# Designing a minibinder against a PilT domain protein

A tryptophan marks this site on the PilT protein domain protein of Thiocapsa marina, lying in a largely helical, hydrophobic patch bordered by polar loops. The binder is a 78-residue minibinder that meets the patch with two helices. All structures and outcomes here are computed rather than measured, with binding predicted from how a model scores the interface.

Target sequence: MKLAYVDACAWITMVEGLDRYQPKVRRALKGLALNNWVFCTSDAVRLEVLIGPLRRKQAPLATAYRAILETNSLLKTPKSIFADALSIAEAERLKAMDAVHIAIAHHYGCGRFVTTDPHFKSLSLLTPLWIDLANTNVSEGPIDEAVGADDAASRSGNPNSSDPG

Starting binder: DEDIEKEIEEIKPKLNMLLLEAFDYVKKIYKREERGDDDDEEEIEEIIEKLKKLIKKVKKKRKRIRKKIKEFREKEDD

Co-folded model of the target and the binder:
Amino acid sequence: MKLAYVDACAWITMVEGLDRYQPKVRRALKGLALNNWVFCTSDAVRLEVLIGPLRRKQAPLATAYRAILETNSLLKTPKSIFADALSIAEAERLKAMDAVHIAIAHHYGCGRFVTTDPHFKSLSLLTPLWIDLANTNVSEGPIDEAVGADDAASRSGNPNSSDPG
Amino acid sequence: DEDIEKEIEEIKPKLNMLLLEAFDYVKKIYKREERGDDDDEEEIEEIIEKLKKLIKKVKKKRKRIRKKIKEFREKEDD
């Protein structure tokens, strides 16, 4: 089964990102959907998606995210998650939560890791699908033909790190 | 059985497209909450109800896929 782990930043960008970024994320996900990939989430994704709306007291938004995330393929957190994440964080130079995402995706054999964060472009453990949101000069074909969709740095803590666009 | 496999492969993209449509509703909720207009509260509730109906369709298609996969595996075991 073709499993695509969709990082929290991709969901957040599609919903809460700038209007010019949302179509890029949607196009990438549509391409995966049309090629029979199954979208996967985890409790780590749920945590990162929900914490912002809850802190901002956006109860309707949090309710809507919960409803959708519960219907996606939710990957259970492995018992070895912290040991796996520690090794991955050291080897791939990832922050702790990023390493948790990669550890879960790797444990379940996800064939794609969908992200808007360029930090994941060079992963050796997984095949990233990096959505480049900031690059306006790169030719982007249809998602089915070109997997190099643009990415936004809108992960918690770094929404405008280099390409506010 | 090729017919079962074909039916499963036809349902998967429909399920995924329904999930993407559901996220379009979530975006509508976000945009109205960001404005903070009091009139948007009733509209947000209407969007939530449409989202819930769409989620039911997603759940039905997932159940149908699970049933088809189970039927396929049982035939292979014979």
């Amino acid at each position: 089964m073709k499993l695509a782990y969709v990082d929290a930043c991709a969901w957040i960008t599609m919903v809460e990102g700038l209007d010019r970024y949302q179509p890029k994320v949607r196009r990438a996900l549509k391409g995966l959907a049309l090629n029979n990939w199954v979208f996967c989430t985890s409790d780590a994704v749920r945590l990162e998606v929900l914490i912002g709306p809850l802190r901002r007291k956006q109860a309707p938004l949090a309710t809507a995210y919960r409803a959708i995330l519960e219907t996606n393929s939710l990957l259970k957190t492995p018992k070895s998650i912290f040991a796996d994440a520690l090794s991955i964080a050291e080897a791939e130079r990832l922050k702790a939560m990023d390493a948790v995402h990669i550890a879960i995706a790797h444990h379940y054999g996800c064939g794609r890791f969908v992200t808007t964060d360029p930090h994941f472009k060079s992963l050796s453990l997984l095949t990233p699908l990096w959505i480049d949101l900031a690059n306006t000069n790169v030719s982007e074909g249809p998602i089915d033909e070109a997997v190099g969709a643009d990415d936004a740095a809108s992960r918690s803590g770094n929404p405008n790190s280099s390409d506010p666009g | 059985d090729e017919d079962i496999e074909k039916e499963i492969e036809e349902i998967k993209p429909k399920l995924n497209m329904l999930l993407l449509e559901a996220f379009d509703y979530v975006k509508k909720i976000y945009k109205r909450e960001e404005r903070g207009d009091d009139d948007d509260e009733e509209e947000i509730e209407e969007i939530i109800e449409k989202l819930k109906k769409l989620i039911k369709k997603v759940k039905k298609k997932r159940k149908r896929i699970r049933k088809k996969i189970k039927e396929f595996r049982e035939k292979e075991d014979d």

Each variant makes one substitution in the baseline, the best binder design so far.

## Variant 1

Problem: What does tyrosine in place of Phe23, on helix 1, do?

Solution: The predicted effect is neutral, and Phe23 stays. Both rings pack against target Trp11, Val15, Tyr65 and Ile68, though tyrosine loses target Met14. The patch appears to tolerate the hydroxyl without rewarding it.

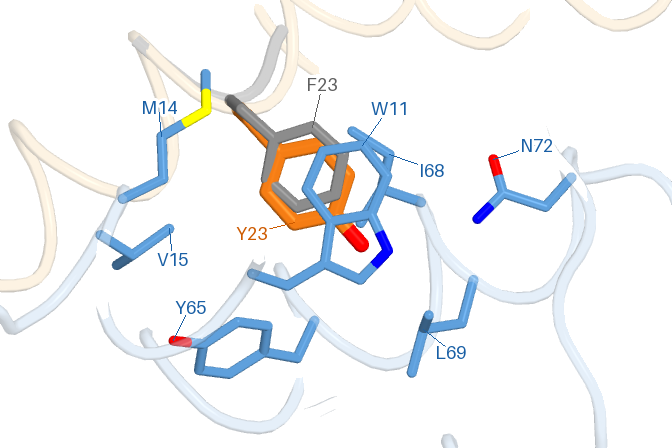
Tyrosine (orange) in place of binder Phe23 (gray), with target residues including Trp11, Met14 and Ile68 in blue. Each close-up shows one of several predicted models, with close polar atoms joined by dashes; only those that persist from model to model count as bonds in the text.

## Variant 2

Problem: How does threonine in place of Glu33, on helix 1, fare?

Solution: It ties with the baseline and is not kept. Glutamate touches target Gln58, Pro60 and Leu61 and hydrogen bonds to that leucine's backbone. The shorter threonine retains only Gln58, suggesting that the other contacts add little.

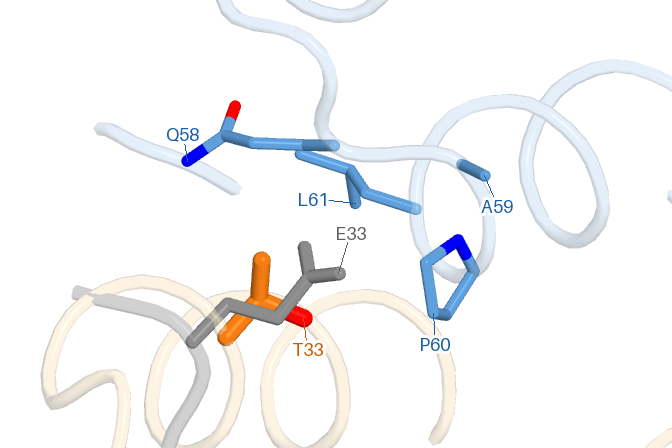
Threonine in place of binder Glu33, with target Gln58, Pro60 and Leu61.

## Variant 3

Problem: What follows from glycine in place of Asn16, on helix 1?

Solution: The predicted effect is strongly positive, and this becomes the baseline. Asparagine rests against target Ala33 and Phe39 and hydrogen bonds to the backbone of target Trp37, whereas glycine only grazes the first two. However, binder Glu9 gains a backbone hydrogen bond with target Asn36, and binder Lys12 now meets target Asn36 and Val38. Glycine usually costs helix stability, but removing the side chain here may let the helix settle closer.

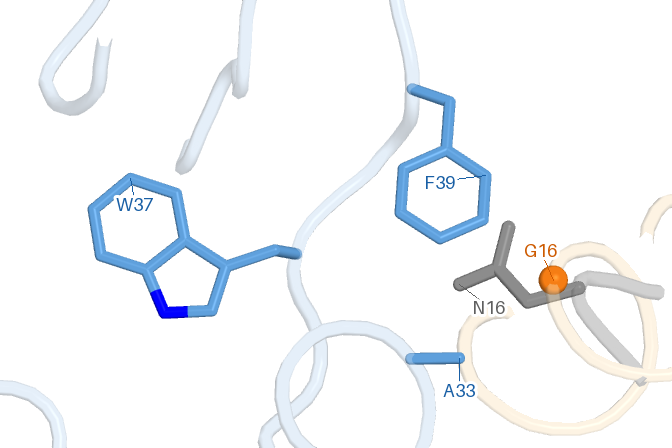
Glycine in place of binder Asn16, with target Ala33, Trp37 and Phe39.

## Variant 4

Problem: How does phenylalanine in place of Leu15, on helix 1, compare?

Solution: It is far inferior by the score, so Leu15 remains. Neither side chain has a steady target contact, and direct contacts do not explain the drop. Binder Glu9 loses its backbone hydrogen bond with target Asn36, perhaps because the bulkier ring shifts the helix.

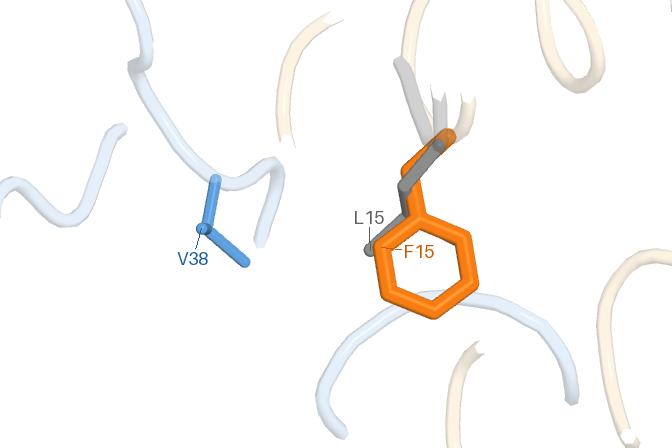
Phenylalanine in place of binder Leu15, with target Val38.

## Variant 5

Problem: What happens with valine in place of Ile44, on helix 2?

Solution: The score is essentially unchanged, and the baseline stands. Both branched side chains lie against target Pro60, so isoleucine's extra carbon seems dispensable.

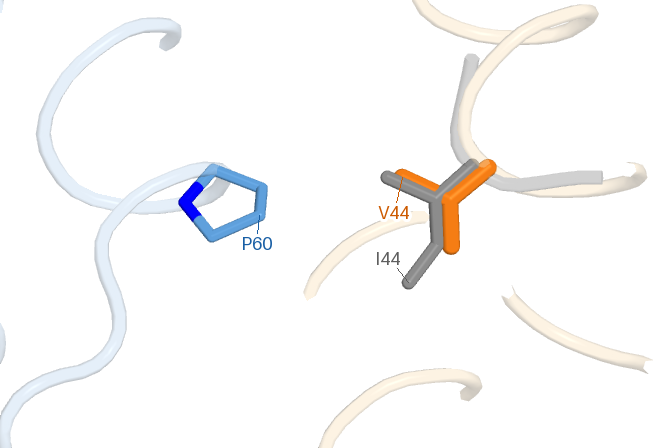
Valine in place of binder Ile44, with target Pro60.

## Variant 6

Problem: What does methionine in place of Leu20, on helix 1, do?

Solution: The predicted effect is negative, and leucine is retained. Methionine keeps target Leu29 and Lys30 but trades target Met14 and Phe39 for Arg26. Binder Glu9 and Pro13 also lose their contacts with target Asn36. Branched leucine probably fills this hydrophobic spot better than a flexible, unbranched chain.

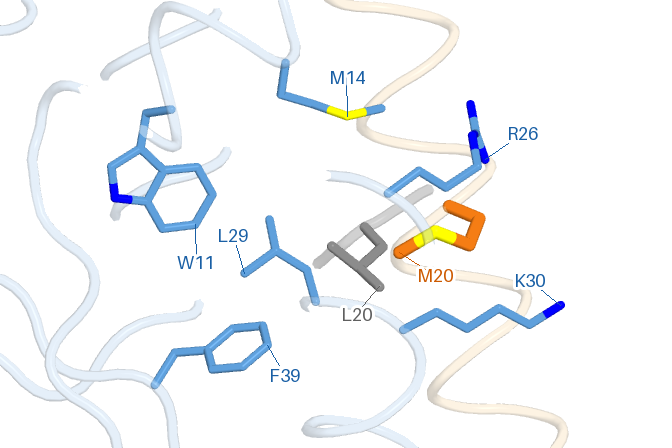
Methionine in place of binder Leu20, with target Met14, Arg26, Leu29, Lys30 and Phe39.

## Variant 7

Problem: How does alanine in place of Glu33, on helix 1, fare?

Solution: It is level by the score and is not adopted. Alanine touches only target Gln58, giving up target Pro60 and Leu61 and the backbone hydrogen bond. As with threonine, the longer reach of glutamate appears unnecessary.

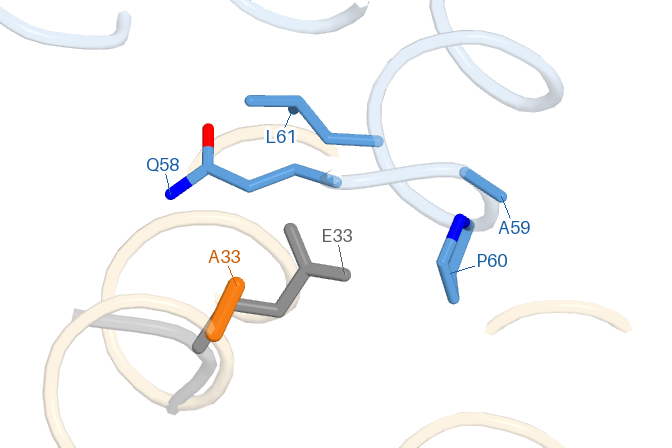
Alanine in place of binder Glu33, with target Gln58, Pro60 and Leu61.

## Variant 8

Problem: What comes of arginine in place of Val58, on helix 2?

Solution: The predicted effect is neutral, leaving Val58 in the baseline. Packing against target Thr71 gives way to a hydrogen bond with target Asn72. Elsewhere, binder Leu19 and Leu51 gain hydrophobic contacts while binder Glu9 and Ile29 lose interactions, so the changes may cancel.

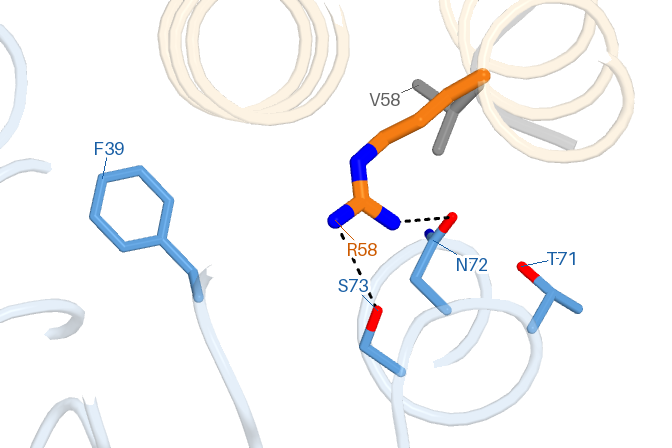
Arginine in place of binder Val58, with target Thr71 and Asn72.

## Variant 9

Problem: How does tyrosine in place of Val26, on helix 1, compare?

Solution: The predicted effect is strongly negative, and the substitution is dropped. Valine nestles among target Val15, Ala64 and Tyr65. The tyrosine variant cannot be placed reliably on the target, so its contacts are unknown. The ring may simply be too large for the space.

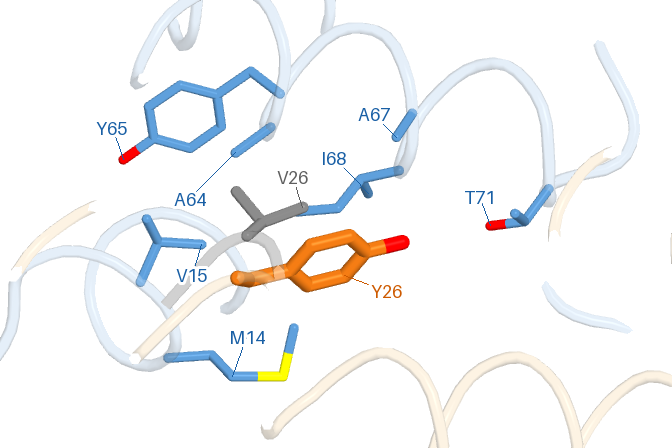
Tyrosine in place of binder Val26, with target Val15, Ala64 and Tyr65.

## Variant 10

Problem: What happens with tryptophan in place of Ile55, on helix 2?

Solution: The variant is inferior by the score, so Ile55 stays. Isoleucine touches target Ala67. Tryptophan keeps that contact, hydrogen bonds to the same residue's backbone and reaches target Ile68 and Thr71. Yet binder Arg62 loses its bond to the target Thr71 backbone. The large indole may disturb the fit more than its added contacts repay.

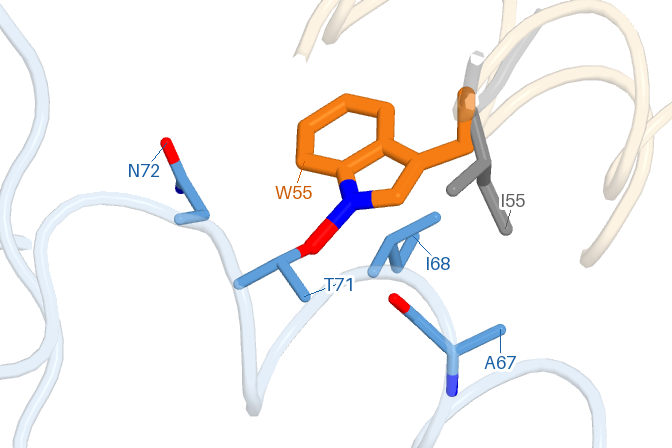
Tryptophan in place of binder Ile55, with target Ala67, Ile68 and Thr71.

## Variant 11

Problem: What does glutamate in place of Val26, on helix 1, do?

Solution: Its predicted effect is negative, and valine remains. Glutamate keeps target Val15, Ala64 and Tyr65, adds target Leu61 and Ile68, and hydrogen bonds to the Tyr65 backbone. Burying a charge among these nonpolar neighbours probably outweighs the gains. Together with the tyrosine result, this suggests a position suited to something small and hydrophobic.

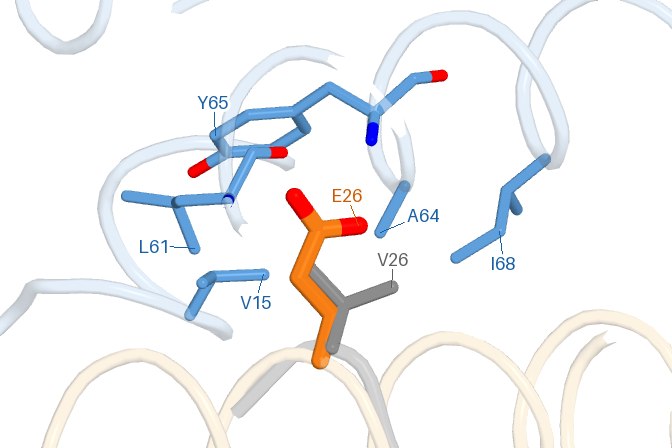
Glutamate in place of binder Val26, with target Val15, Leu61, Ala64, Tyr65 and Ile68.

## Variant 12

Problem: How does glutamate in place of Lys12, on helix 1, fare?

Solution: The charge reversal is neutral by the score and is not kept. Both residues contact target Asn36 and Val38. Glutamate gains a hydrogen bond to that asparagine as binder Glu9 loses one, plausibly an even exchange.

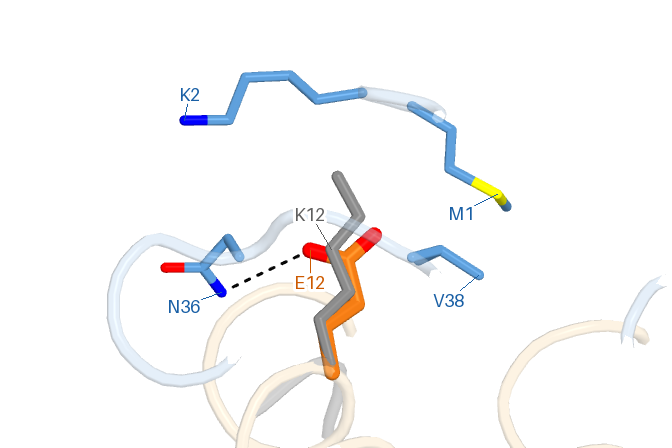
Glutamate in place of binder Lys12, with target Asn36 and Val38.

## Variant 13

Problem: What follows from aspartate in place of Glu9, on helix 1?

Solution: The predicted effect is negligible, so Glu9 stays. Aspartate loses the backbone hydrogen bond with target Asn36 but keeps the other hydrogen bond and packs against that residue. Either acid seems adequate.

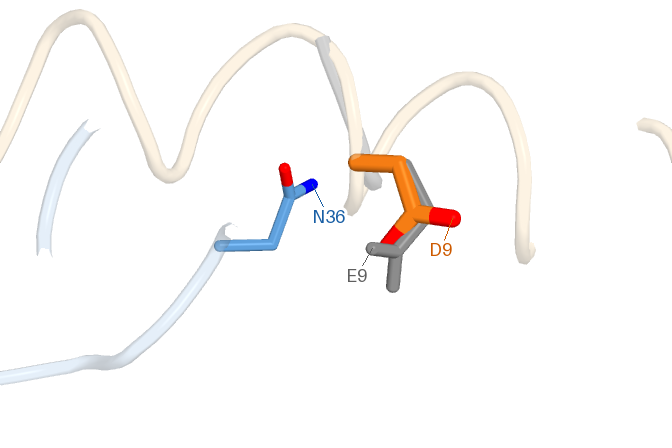
Aspartate in place of binder Glu9, with target Asn36.

## Variant 14

Problem: How does tyrosine in place of Arg62, on helix 2, compare?

Solution: It matches the baseline, which is retained. Arginine touches and hydrogen bonds to target Thr71 and Ser73, whereas tyrosine lies against target Leu74. New packing by binder Leu19, Leu51 and Ile55 may offset the lost polar contacts.

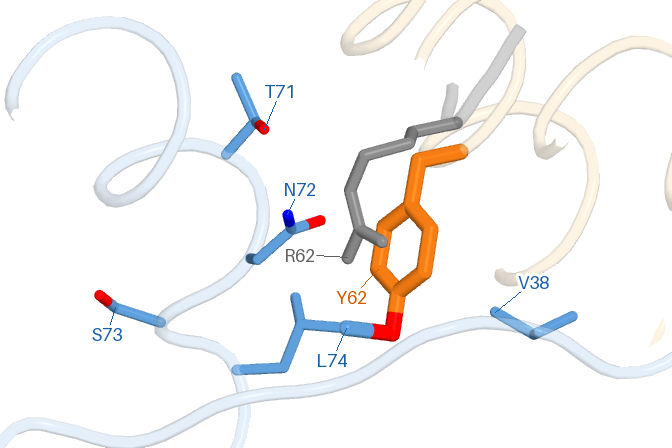
Tyrosine in place of binder Arg62, with target Thr71, Ser73 and Leu74.

## Variant 15

Problem: What happens with arginine in place of Lys27, on helix 1?

Solution: This variant is superior by the score and becomes the baseline. Arginine preserves lysine's packing against target Val15 and Gln22, adding hydrogen bonds to the backbone of target Val15 and Gly17 and a salt bridge with target Asp19. Its broad guanidinium group can engage several acceptors at once, which likely explains the gain, even though binder Leu20 loses target Met14 and binder Phe23 loses target Tyr65.

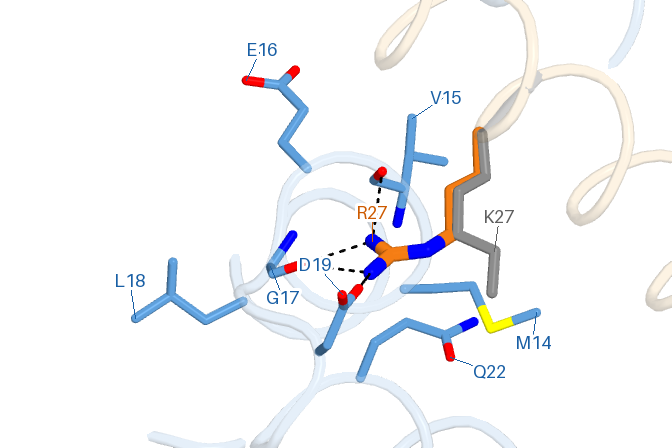
Arginine in place of binder Lys27, with target Val15, Gly17, Asp19 and Gln22.

## Variant 16

Problem: What comes of glutamine in place of Arg62, on helix 2?

Solution: The predicted effect is neutral, and Arg62 remains. Glutamine keeps only the hydrogen bond to the backbone of target Thr71. Arginine's wider network, including target Asn72 and Ser73, apparently contributes little.

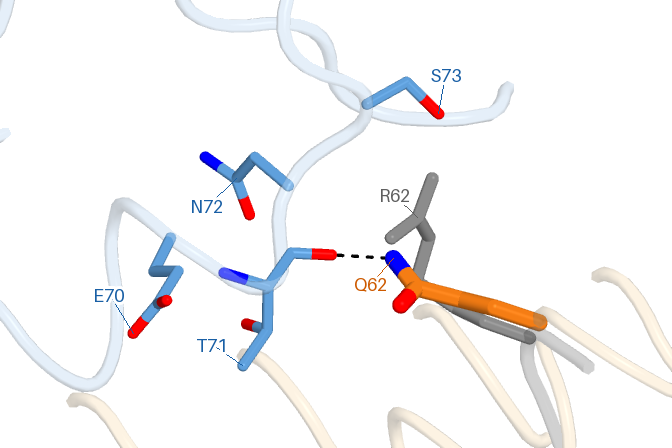
Glutamine in place of binder Arg62, with target Thr71, Asn72 and Ser73.

## Variant 17

Problem: What does asparagine in place of Glu21, on helix 1, do?

Solution: The score hardly moves, and the substitution is not adopted. Glutamate only brushes target Arg26, while asparagine hydrogen bonds to it. Competition from water may leave such a bond with little net value.

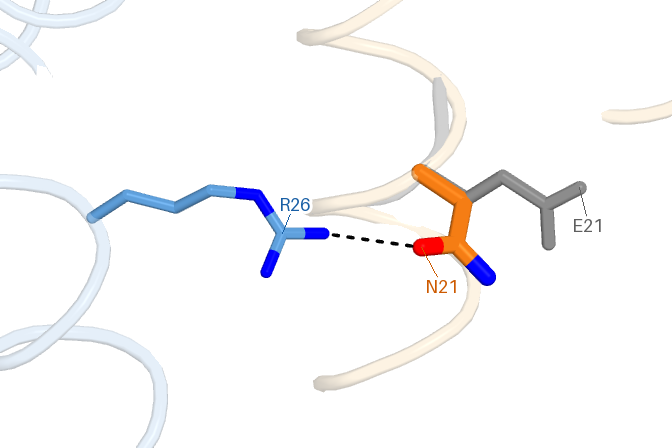
Asparagine in place of binder Glu21, with target Arg26.

## The resulting design

The best design is variant 15, carrying glycine in place of Asn16 and arginine in place of Lys27. It is far superior to the start by the score, and its interface is predicted with confidence.

Final binder: DEDIEKEIEEIKPKLGMLLLEAFDYVRKIYKREERGDDDDEEEIEEIIEKLKKLIKKVKKKRKRIRKKIKEFREKEDD

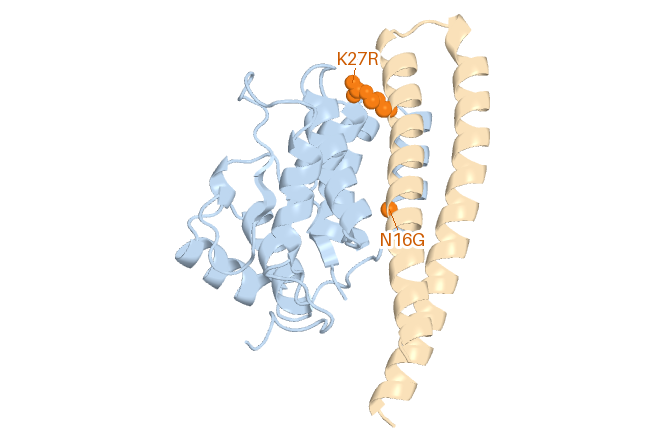
The final complex, with the target pale blue, the binder pale orange and the substituted positions as orange spheres.

## What this target wants

The predictions favor a closely fitted hydrophobic face on binder helix 1. That means leucine at 20 against target Leu29 and Phe39, phenylalanine or tyrosine at 23 against target Trp11 and Ile68, and compact valine at 26 between target Val15 and Ala64. On either side, they favor glycine at binder position 16, where the helix seems to need clearance, and arginine at 27 to engage the target's backbone and Asp19.

The edges look more forgiving, since the substitutions tried at binder positions 9, 12, 21, 33, 44, 58 and 62 leave predicted binding about the same. The predictions argue against bulky aromatics at binder positions 15, 26 and 55, a negative charge at 26 and methionine at 20. On this surface, they favor side chains that suit the available space and polarity over those that merely add contacts.